User: The target is a DinB-like domain-containing protein from Acidobacteriota. Its site is mostly helical, with a neighbouring loop, and the binder is a nanobody, numbered sequentially along its chain.

Target sequence: MSEIEFVVDQLKCAFDGGAWHGPALMEILDGVDAKTAAARPISGAHSIWELVLHVTAWEQAIRTRTVERRALQLSDEQNFPRATDVSEGAWRQALETLRQGHEKLIATVSGLIESQLGEQVPGKPYDIRFMLMGAAQHAAYHGGQIALLKKKSNESPGKTHRLSADCLLLRYS

Starting nanobody: EVQLVESGGGVVQPGGSLRLSCVASRIIVSKTIMAWYRQTPGNQRDWLATILESGFTDYADSVKGRFTVSRDNAKNTVYLQMNSLRPEDTALYYCRDSLRDYWGQGTLVTVSS

Computed backbone of the complex, before any changes:
């Protein structure tokens, strides 16, 4: 297995399934409807919908960094986009955009030459390999948050759960 | 095989505007990452603007607010609208398919009083 194949496998496992740790991001999102996705059951935490848009934005940004090898930083609005249309149709489109963006990232990474993995990401203290493995970790990290938000939406009121309001790894990346 | 053909360059006074075109063949501009770069003699090509398949755009700080990238999928063409041009914008302008690393031959823009 080449290093490219290994990175691709890790990205797929975290996103689609077969991950060592448990359910992948898309498995966790299964059965989430627009009402659940838009809800904010924990004060100060992002909704499931905001986390989906966030993962989508970062997979696109990571893909662009990989092919253009330039400094790229998302603005606050790009980092956590707002969902203005909260219909079921808009939710299904957000999920489709996430899935398509991931497939494009996989296709891009699959076409890399192994020496490119060691190239430094401009403006960052890490190489492309570190960033791409971070994308797999990022999917798992936010998958965990989404799983807890789903569970909170179904629980009795009154319990406080601590969830990260921001993804600090990508904020400092 | 793949051809990216830039046009629309020319001589313009400071403060003027130009629109560059990049007509693509053998690729579909809406299904790849298209970008604009520019180059002055003796220097590396500088990234200016990118348009993703989704239509998201991103710009270098030096051109943000003055340049706009767009595309017309029916004409398989990417545009760079350049406003408020300055003498330092004088360069050879290239379009690129960033995924496949295909480049056009460039179109010259001269900003001179």
């Amino acid at each position: 297995m080449s290093e490219i194949e290994f990175v691709v496998d890790q990205l797929k496992c975290a996103f689609d399934g077969g991950a060592w740790h448990g359910p992948a991001l898309m498995e966790i999102l299964d059965g989430v409807d627009a009402k659940t996705a838009a809800a904010r059951p924990i004060s100060g935490a992002h909704s499931i919908w905001e986390l989906v848009l966030h993962v989508t934005a970062w997979e696109q940004a990571i893909r662009t960094r990989t092919v253009e090898r330039r400094a790229l930083q998302l603005s606050d609005e790009q980092n956590f986009p707002r969902a203005t249309d909260v219909s079921e149709g808009a939710w299904r489109q957000a999920l489709e955009t996430l899935r398509q963006g991931h497939e494009k990232l996989i296709a891009t990474v699959s076409g890399l030459i192994e020496s490119q993995l060691g190239e430094q990401v401009p403006g960052k203290p890490y190489d492309i390999r570190f960033m791409l493995m971070g994308a797999a970790q990022h999917a798992a990290y936010h998958g965990g948050q989404i799983a807890l938000l789903k569970k909170k939406s179904n629980e009795s009121p009154g319990k406080t759960h601590r969830l990260s309001a921001d993804c600090l790894l990508l904020r400092y990346s | 095989e793949v051809q990216l053909v830039e046009s629309g360059g020319g001589v313009v006074q400071p403060g003027g505007s130009l629109r560059l075109s990049c007509v693509a063949s053998r690729i579909i501009v809406s299904k790849t990452i298209m970008a604009w770069y520019r180059q002055t003699p003796g220097n590396q090509r500088d990234w200016l603007a990118t348009i993703l398949e989704s239509g998201f755009t991103d710009y270098a700080d030096s051109v943000k607010g003055r340049f706009t990238v767009s595309r017309d999928n029916a004409k398989n063409t990417v545009y760079l609208q350049m406003n408020s041009l300055r003498p330092e914008d004088t360069a050879l302008y290239y379009c690129r398919d960033s995924l496949r690393d295909y480049w056009g031959q460039g179109t010259l823009v001269t900003v001179s009083s």

How do they meet?

Advisor: All structures and binding effects here are computed, not measured. In the nanobody's CDR2, T50 hydrogen-bonds to the target's E68, L52 and F56 rest against its Q60, and E53 and D58 form salt bridges with its R63 and R70, respectively. Framework W47 also lies against R70. In CDR3, S98 hydrogen-bonds to E68, and L99 leans on the target's R63 and V67.

User: Does T50S/D58N reduce how well the binder holds onto the target?

Advisor: Yes, the predicted hold is reduced, and no reliable binding arrangement emerges. Serine lacks the methyl group that may help seat T50 against the target's E68, while asparagine lacks the charge D58 offers the target's R70. Either loss could be responsible. The starting design remains the running best.

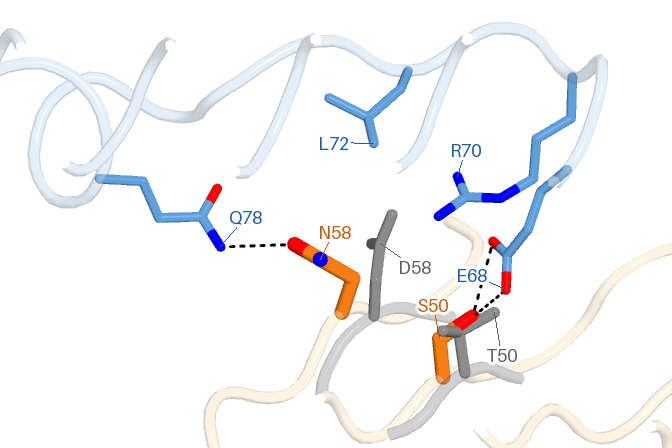
T50S/D58N near the target's E68 and R70, with old side chains gray, new ones orange and target residues blue. Dashes in these pictures mark polar contacts in a single prediction; the text counts only contacts that most of the models share.

User: Predict the direction in which L99E shifts affinity.

Advisor: Upward; affinity likely rises a great deal. This CDR3 position trades nonpolar contact with the target's R63 and V67 for a salt bridge to R63, suggesting that the arginine is better served by an opposite charge. Elsewhere, the binder's I33 settles against the target's T64, and its E53 gains a hydrogen bond to Q60 and a salt bridge to K104. This mutant becomes the running best.

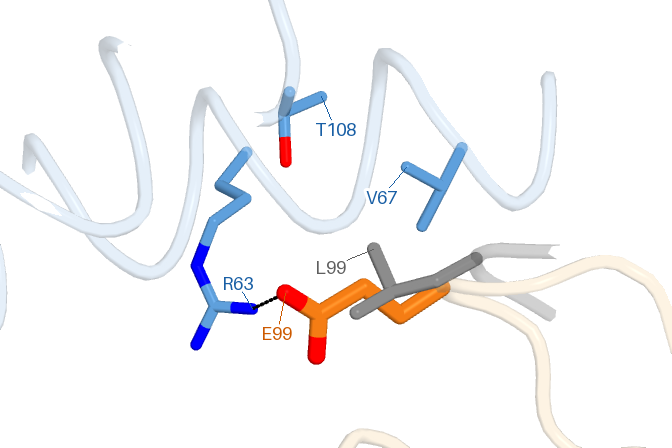
L99E beside the target's R63, V67 and T108.

User: Determine whether binding rises after K31I/E99L.

Advisor: No, predicted binding falls sharply, with no dependable placement of the nanobody. K31 in CDR1 only grazes the target's K104, whereas E99 supplies the new salt bridge to the target's R63. Giving that up is a plausible cause, though K31I may contribute too.

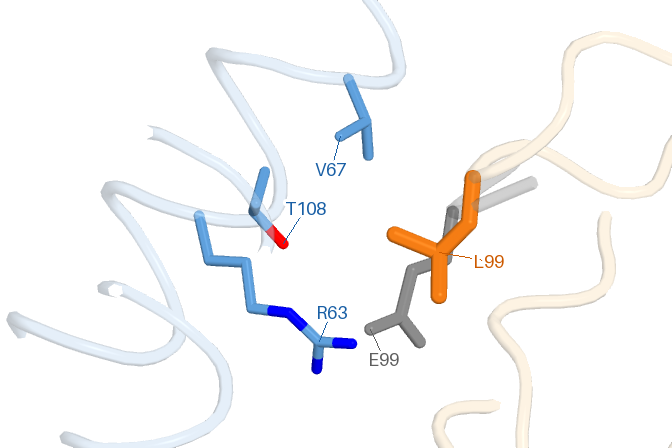
The E99L replacement, shown with the target's R63, V67 and T108.

User: Were the binder to carry A35F/F56G, how would it fare relative to the running best?

Advisor: Likely far worse, and how it would dock is uncertain. A35, at the end of CDR1, just brushes the target's E68, so a phenyl ring may not fit there. Glycine removes the F56 ring, which in the running best lies against the target's L74 and Q78, and may loosen CDR2. This mutant cannot separate the two effects.

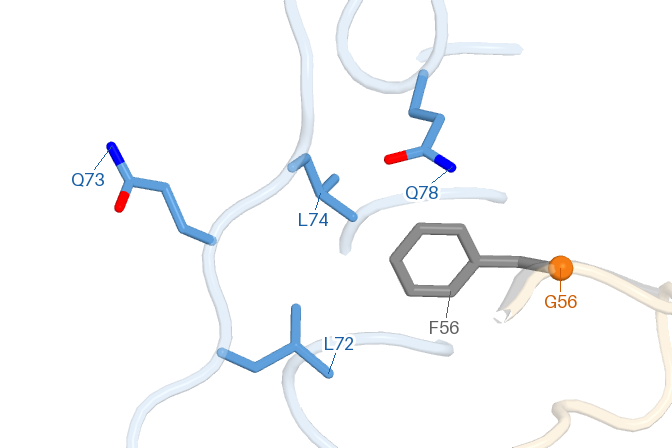
F56G laid onto the earlier design's pose, near the target's L74 and Q78.

User: Is E53S a neutral change as far as binding goes?

Advisor: No, it is predicted to be highly detrimental, leaving no trustworthy complex. The binder's E53 hydrogen-bonds to the target's Q60 and forms salt bridges with its R63 and K104. Serine is short and uncharged, so it probably cannot link those positive side chains.

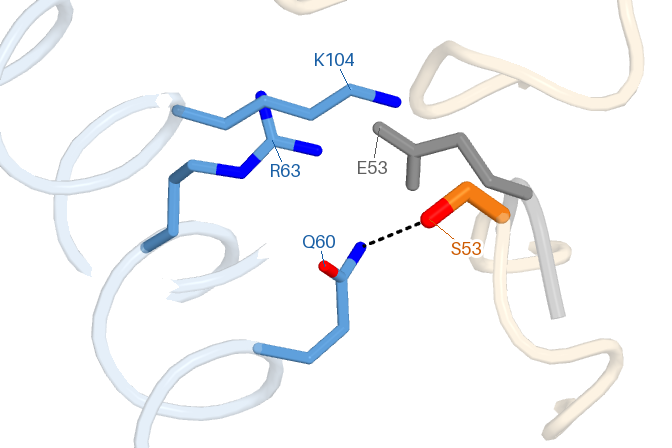
E53S with the target's Q60, R63 and K104.

User: So if I introduce A35R, does binding go down?

Advisor: Yes, it drops steeply in the prediction. An arginine near the target's E68 might seem a natural charge partner, but the nanobody no longer finds a convincing position. Alanine's faint contact may therefore mark a tight space, where a long side chain would disturb the binder's T50 and S98 as they engage E68.

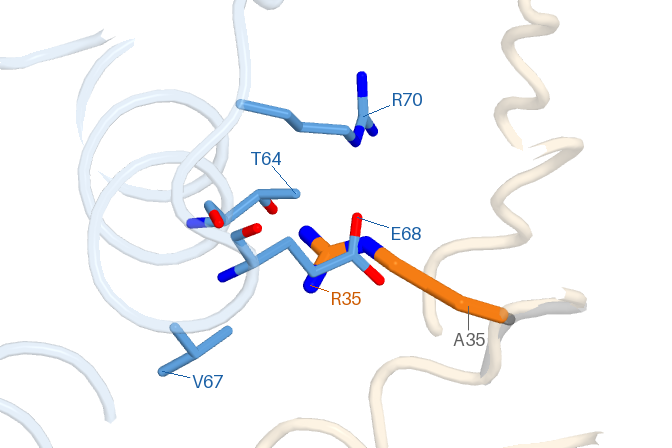
A35R overlaid on the earlier design's pose, near the target's V67, E68 and R70.

User: Does F56D weaken the binder's hold?

Advisor: No, the modelled hold becomes firmer. The ring's contacts with the target's L74 and Q78 disappear, and aspartate finds no lasting partner. The binder's E99 gains a hydrogen bond to the target's T108, but its L52 leaves T64, and its E53 and S54 lose hydrogen bonds to Q60. These contacts do not clearly explain the gain, although the ring appears dispensable. F56D joins L99E in the running best.

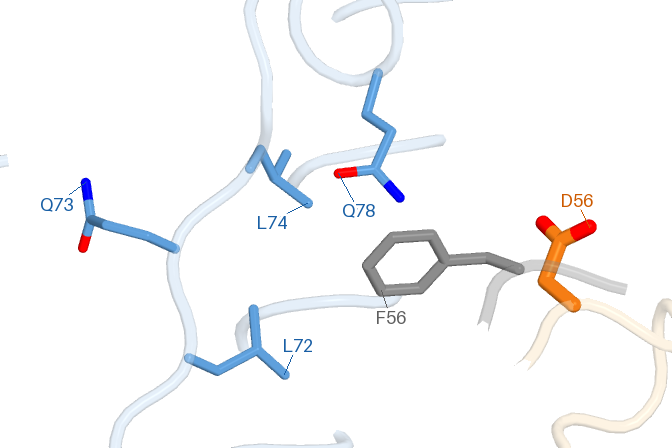
F56D near the target's L72, L74 and Q78.

User: Which way does I33D shift affinity?

Advisor: Downward; affinity likely drops a long way, and the binding geometry becomes uncertain. I33 in CDR1 nestles against the target's R63 and T64. Although acid suits R63 at the binder's position 99, here it probably replaces a snug nonpolar contact with a charge that is costly to shield from water.

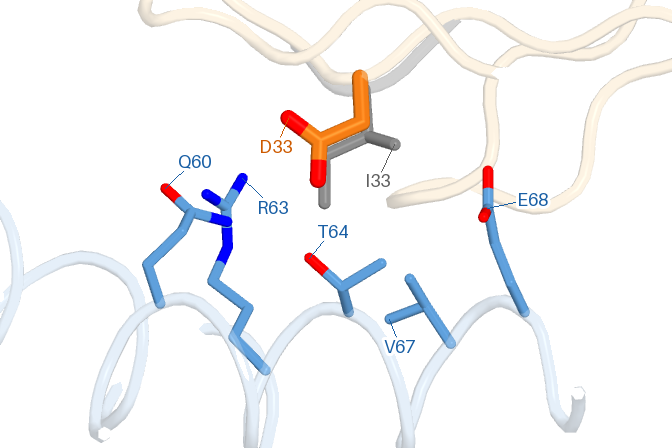
I33D placed on the earlier design's pose, beside the target's R63 and T64.

User: Determine whether binding rises after A35L/L52N.

Advisor: No, it is expected to fall heavily, with no credible docked structure. Leucine adds bulk where A35 skims the target's E68, while asparagine makes the binder's nonpolar contact with the target's Q60 polar. Crowding at position 35 would fit the earlier mutants, but L52N could also be harmful.

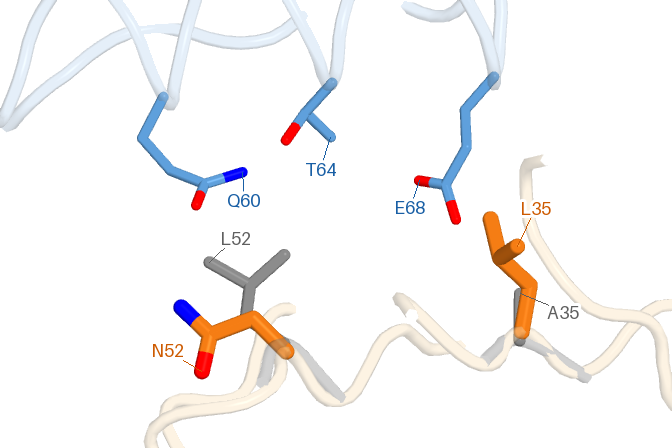
A35L/L52N set onto the earlier design's pose, with the target's Q60, T64 and E68.

User: How would a binder carrying E53D fare against the running best?

Advisor: Likely worse. Aspartate keeps the salt bridges to the target's R63 and K104, and the binder's I33 and E99 even gain contact with the target's E68 and V67, respectively. The contacts alone do not account for the decline; perhaps the shorter acid reaches its partners with poorer geometry. Taken with E53S, this suggests that both charge and length matter, so E53 stays.

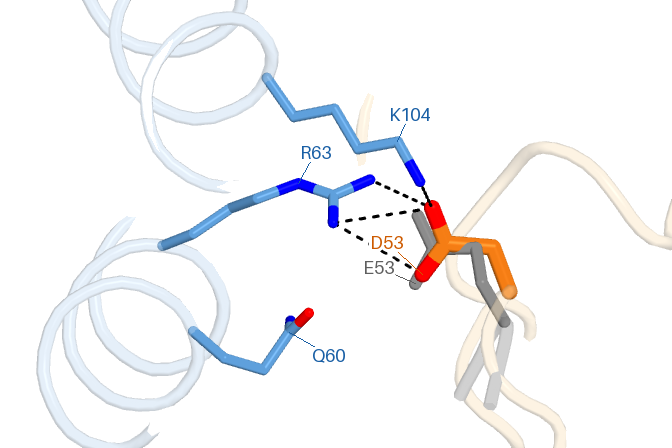
E53D alongside the target's Q60, R63 and K104.

User: Is D58H neutral for binding?

Advisor: No, it is computed to be strongly detrimental. The binder's D58 lies against the target's loop residue R70 and forms a salt bridge with it, whereas histidine touches the target's L72 instead. The binder's L52 regains the target's T64 and its E53 regains the hydrogen bond to Q60, apparently without compensating. A need for negative charge here would also fit the result for T50S/D58N.

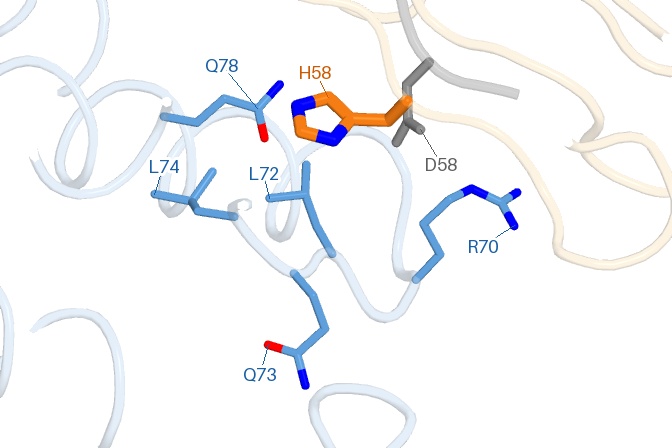
D58H next to the target's R70 and L72.

User: If I introduce I33F, does binding go down?

Advisor: Yes, predicted binding drops sharply, and the nanobody has no well-defined position. Phenylalanine is nonpolar like isoleucine, but its broad, rigid ring may not fit where I33 meets the target's R63 and T64.

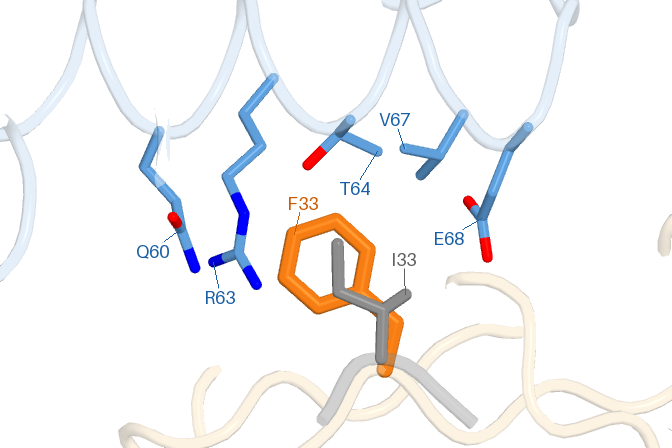
I33F beside the target's Q60, R63 and T64.

User: Does K31T/L52I reduce the binder's hold?

Advisor: No, the predicted hold becomes firmer. Where K31 only grazes the target's K104, T31 forms a hydrogen bond to it involving the backbone, and removing lysine may ease repulsion between like charges. I52 keeps leucine's contact with the target's Q60, using a differently branched nonpolar side chain. Neither replacement can be credited alone, and both enter the running best.

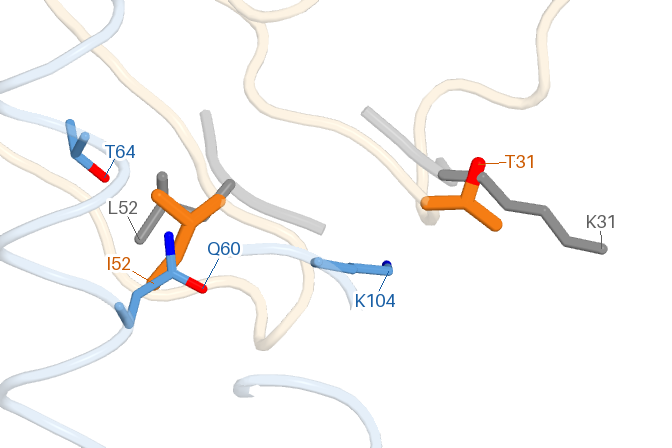
K31T/L52I with the target's Q60, T64 and K104.

User: Predict the direction in which A35R shifts affinity in this updated binder.

Advisor: Downward; affinity likely drops markedly, again without a reliable binding arrangement. A35 still sits at the very edge of contact with the target's E68. The replacements adopted since the earlier A35R mutant seem to make no room for arginine, which supports a lasting size limit here.

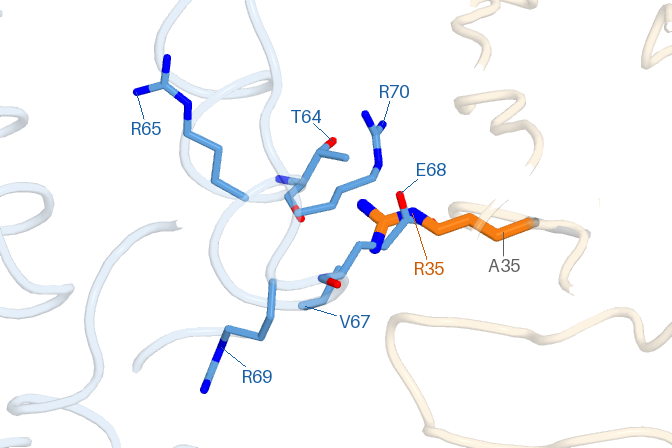
A35R superimposed on the earlier design's pose, among the target's T64, V67, E68 and R70.

User: Determine whether binding rises after I33P.

Advisor: No, modelled binding falls steeply, and the complex cannot be placed with confidence. Proline is nonpolar, but its ring constrains the backbone and lacks isoleucine's reach toward the target's R63 and T64. With aspartate and phenylalanine also faring badly, the position seems to need isoleucine's shape as well as its nonpolar character.

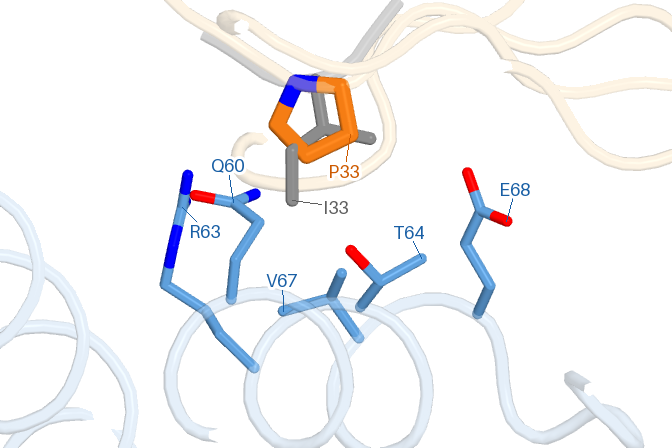
I33P with the target's R63, T64 and V67.

User: Which design is best overall?

Advisor: The one carrying K31T/L52I/F56D/L99E. It is predicted to bind far better than the starting nanobody, with a confidently modelled interface.

Final nanobody: EVQLVESGGGVVQPGGSLRLSCVASRIIVSTTIMAWYRQTPGNQRDWLATIIESGDTDYADSVKGRFTVSRDNAKNTVYLQMNSLRPEDTALYYCRDSERDYWGQGTLVTVSS

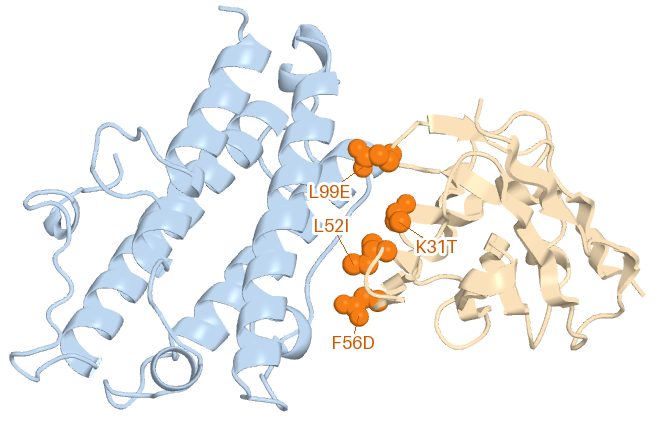
The whole final complex, with the target pale blue, the binder pale orange and side chains that differ from the start as orange spheres.

User: What does this target want from a binder?

Advisor: The predictions favor acids facing its positive residues: the binder's E53 between the target's R63 and K104, E99 reaching R63 and T108, and D58 paired with R70. They also favor branched nonpolar side chains, with the binder's I33 against the target's R63 and T64, and I52 against Q60.

The binder's T50 and S98 hydrogen-bond to the target's E68, R96 to the backbone of V67, and T31 to K104, while W47 lies against R70, though their individual contributions are not isolated. At the binder's position 56, aspartate is preferred to phenylalanine despite making no steady contact.

The predictions argue against enlarging the binder's A35, changing the shape or polarity of I33, shortening E53, or removing the negative charge at positions 53, 58 or 99.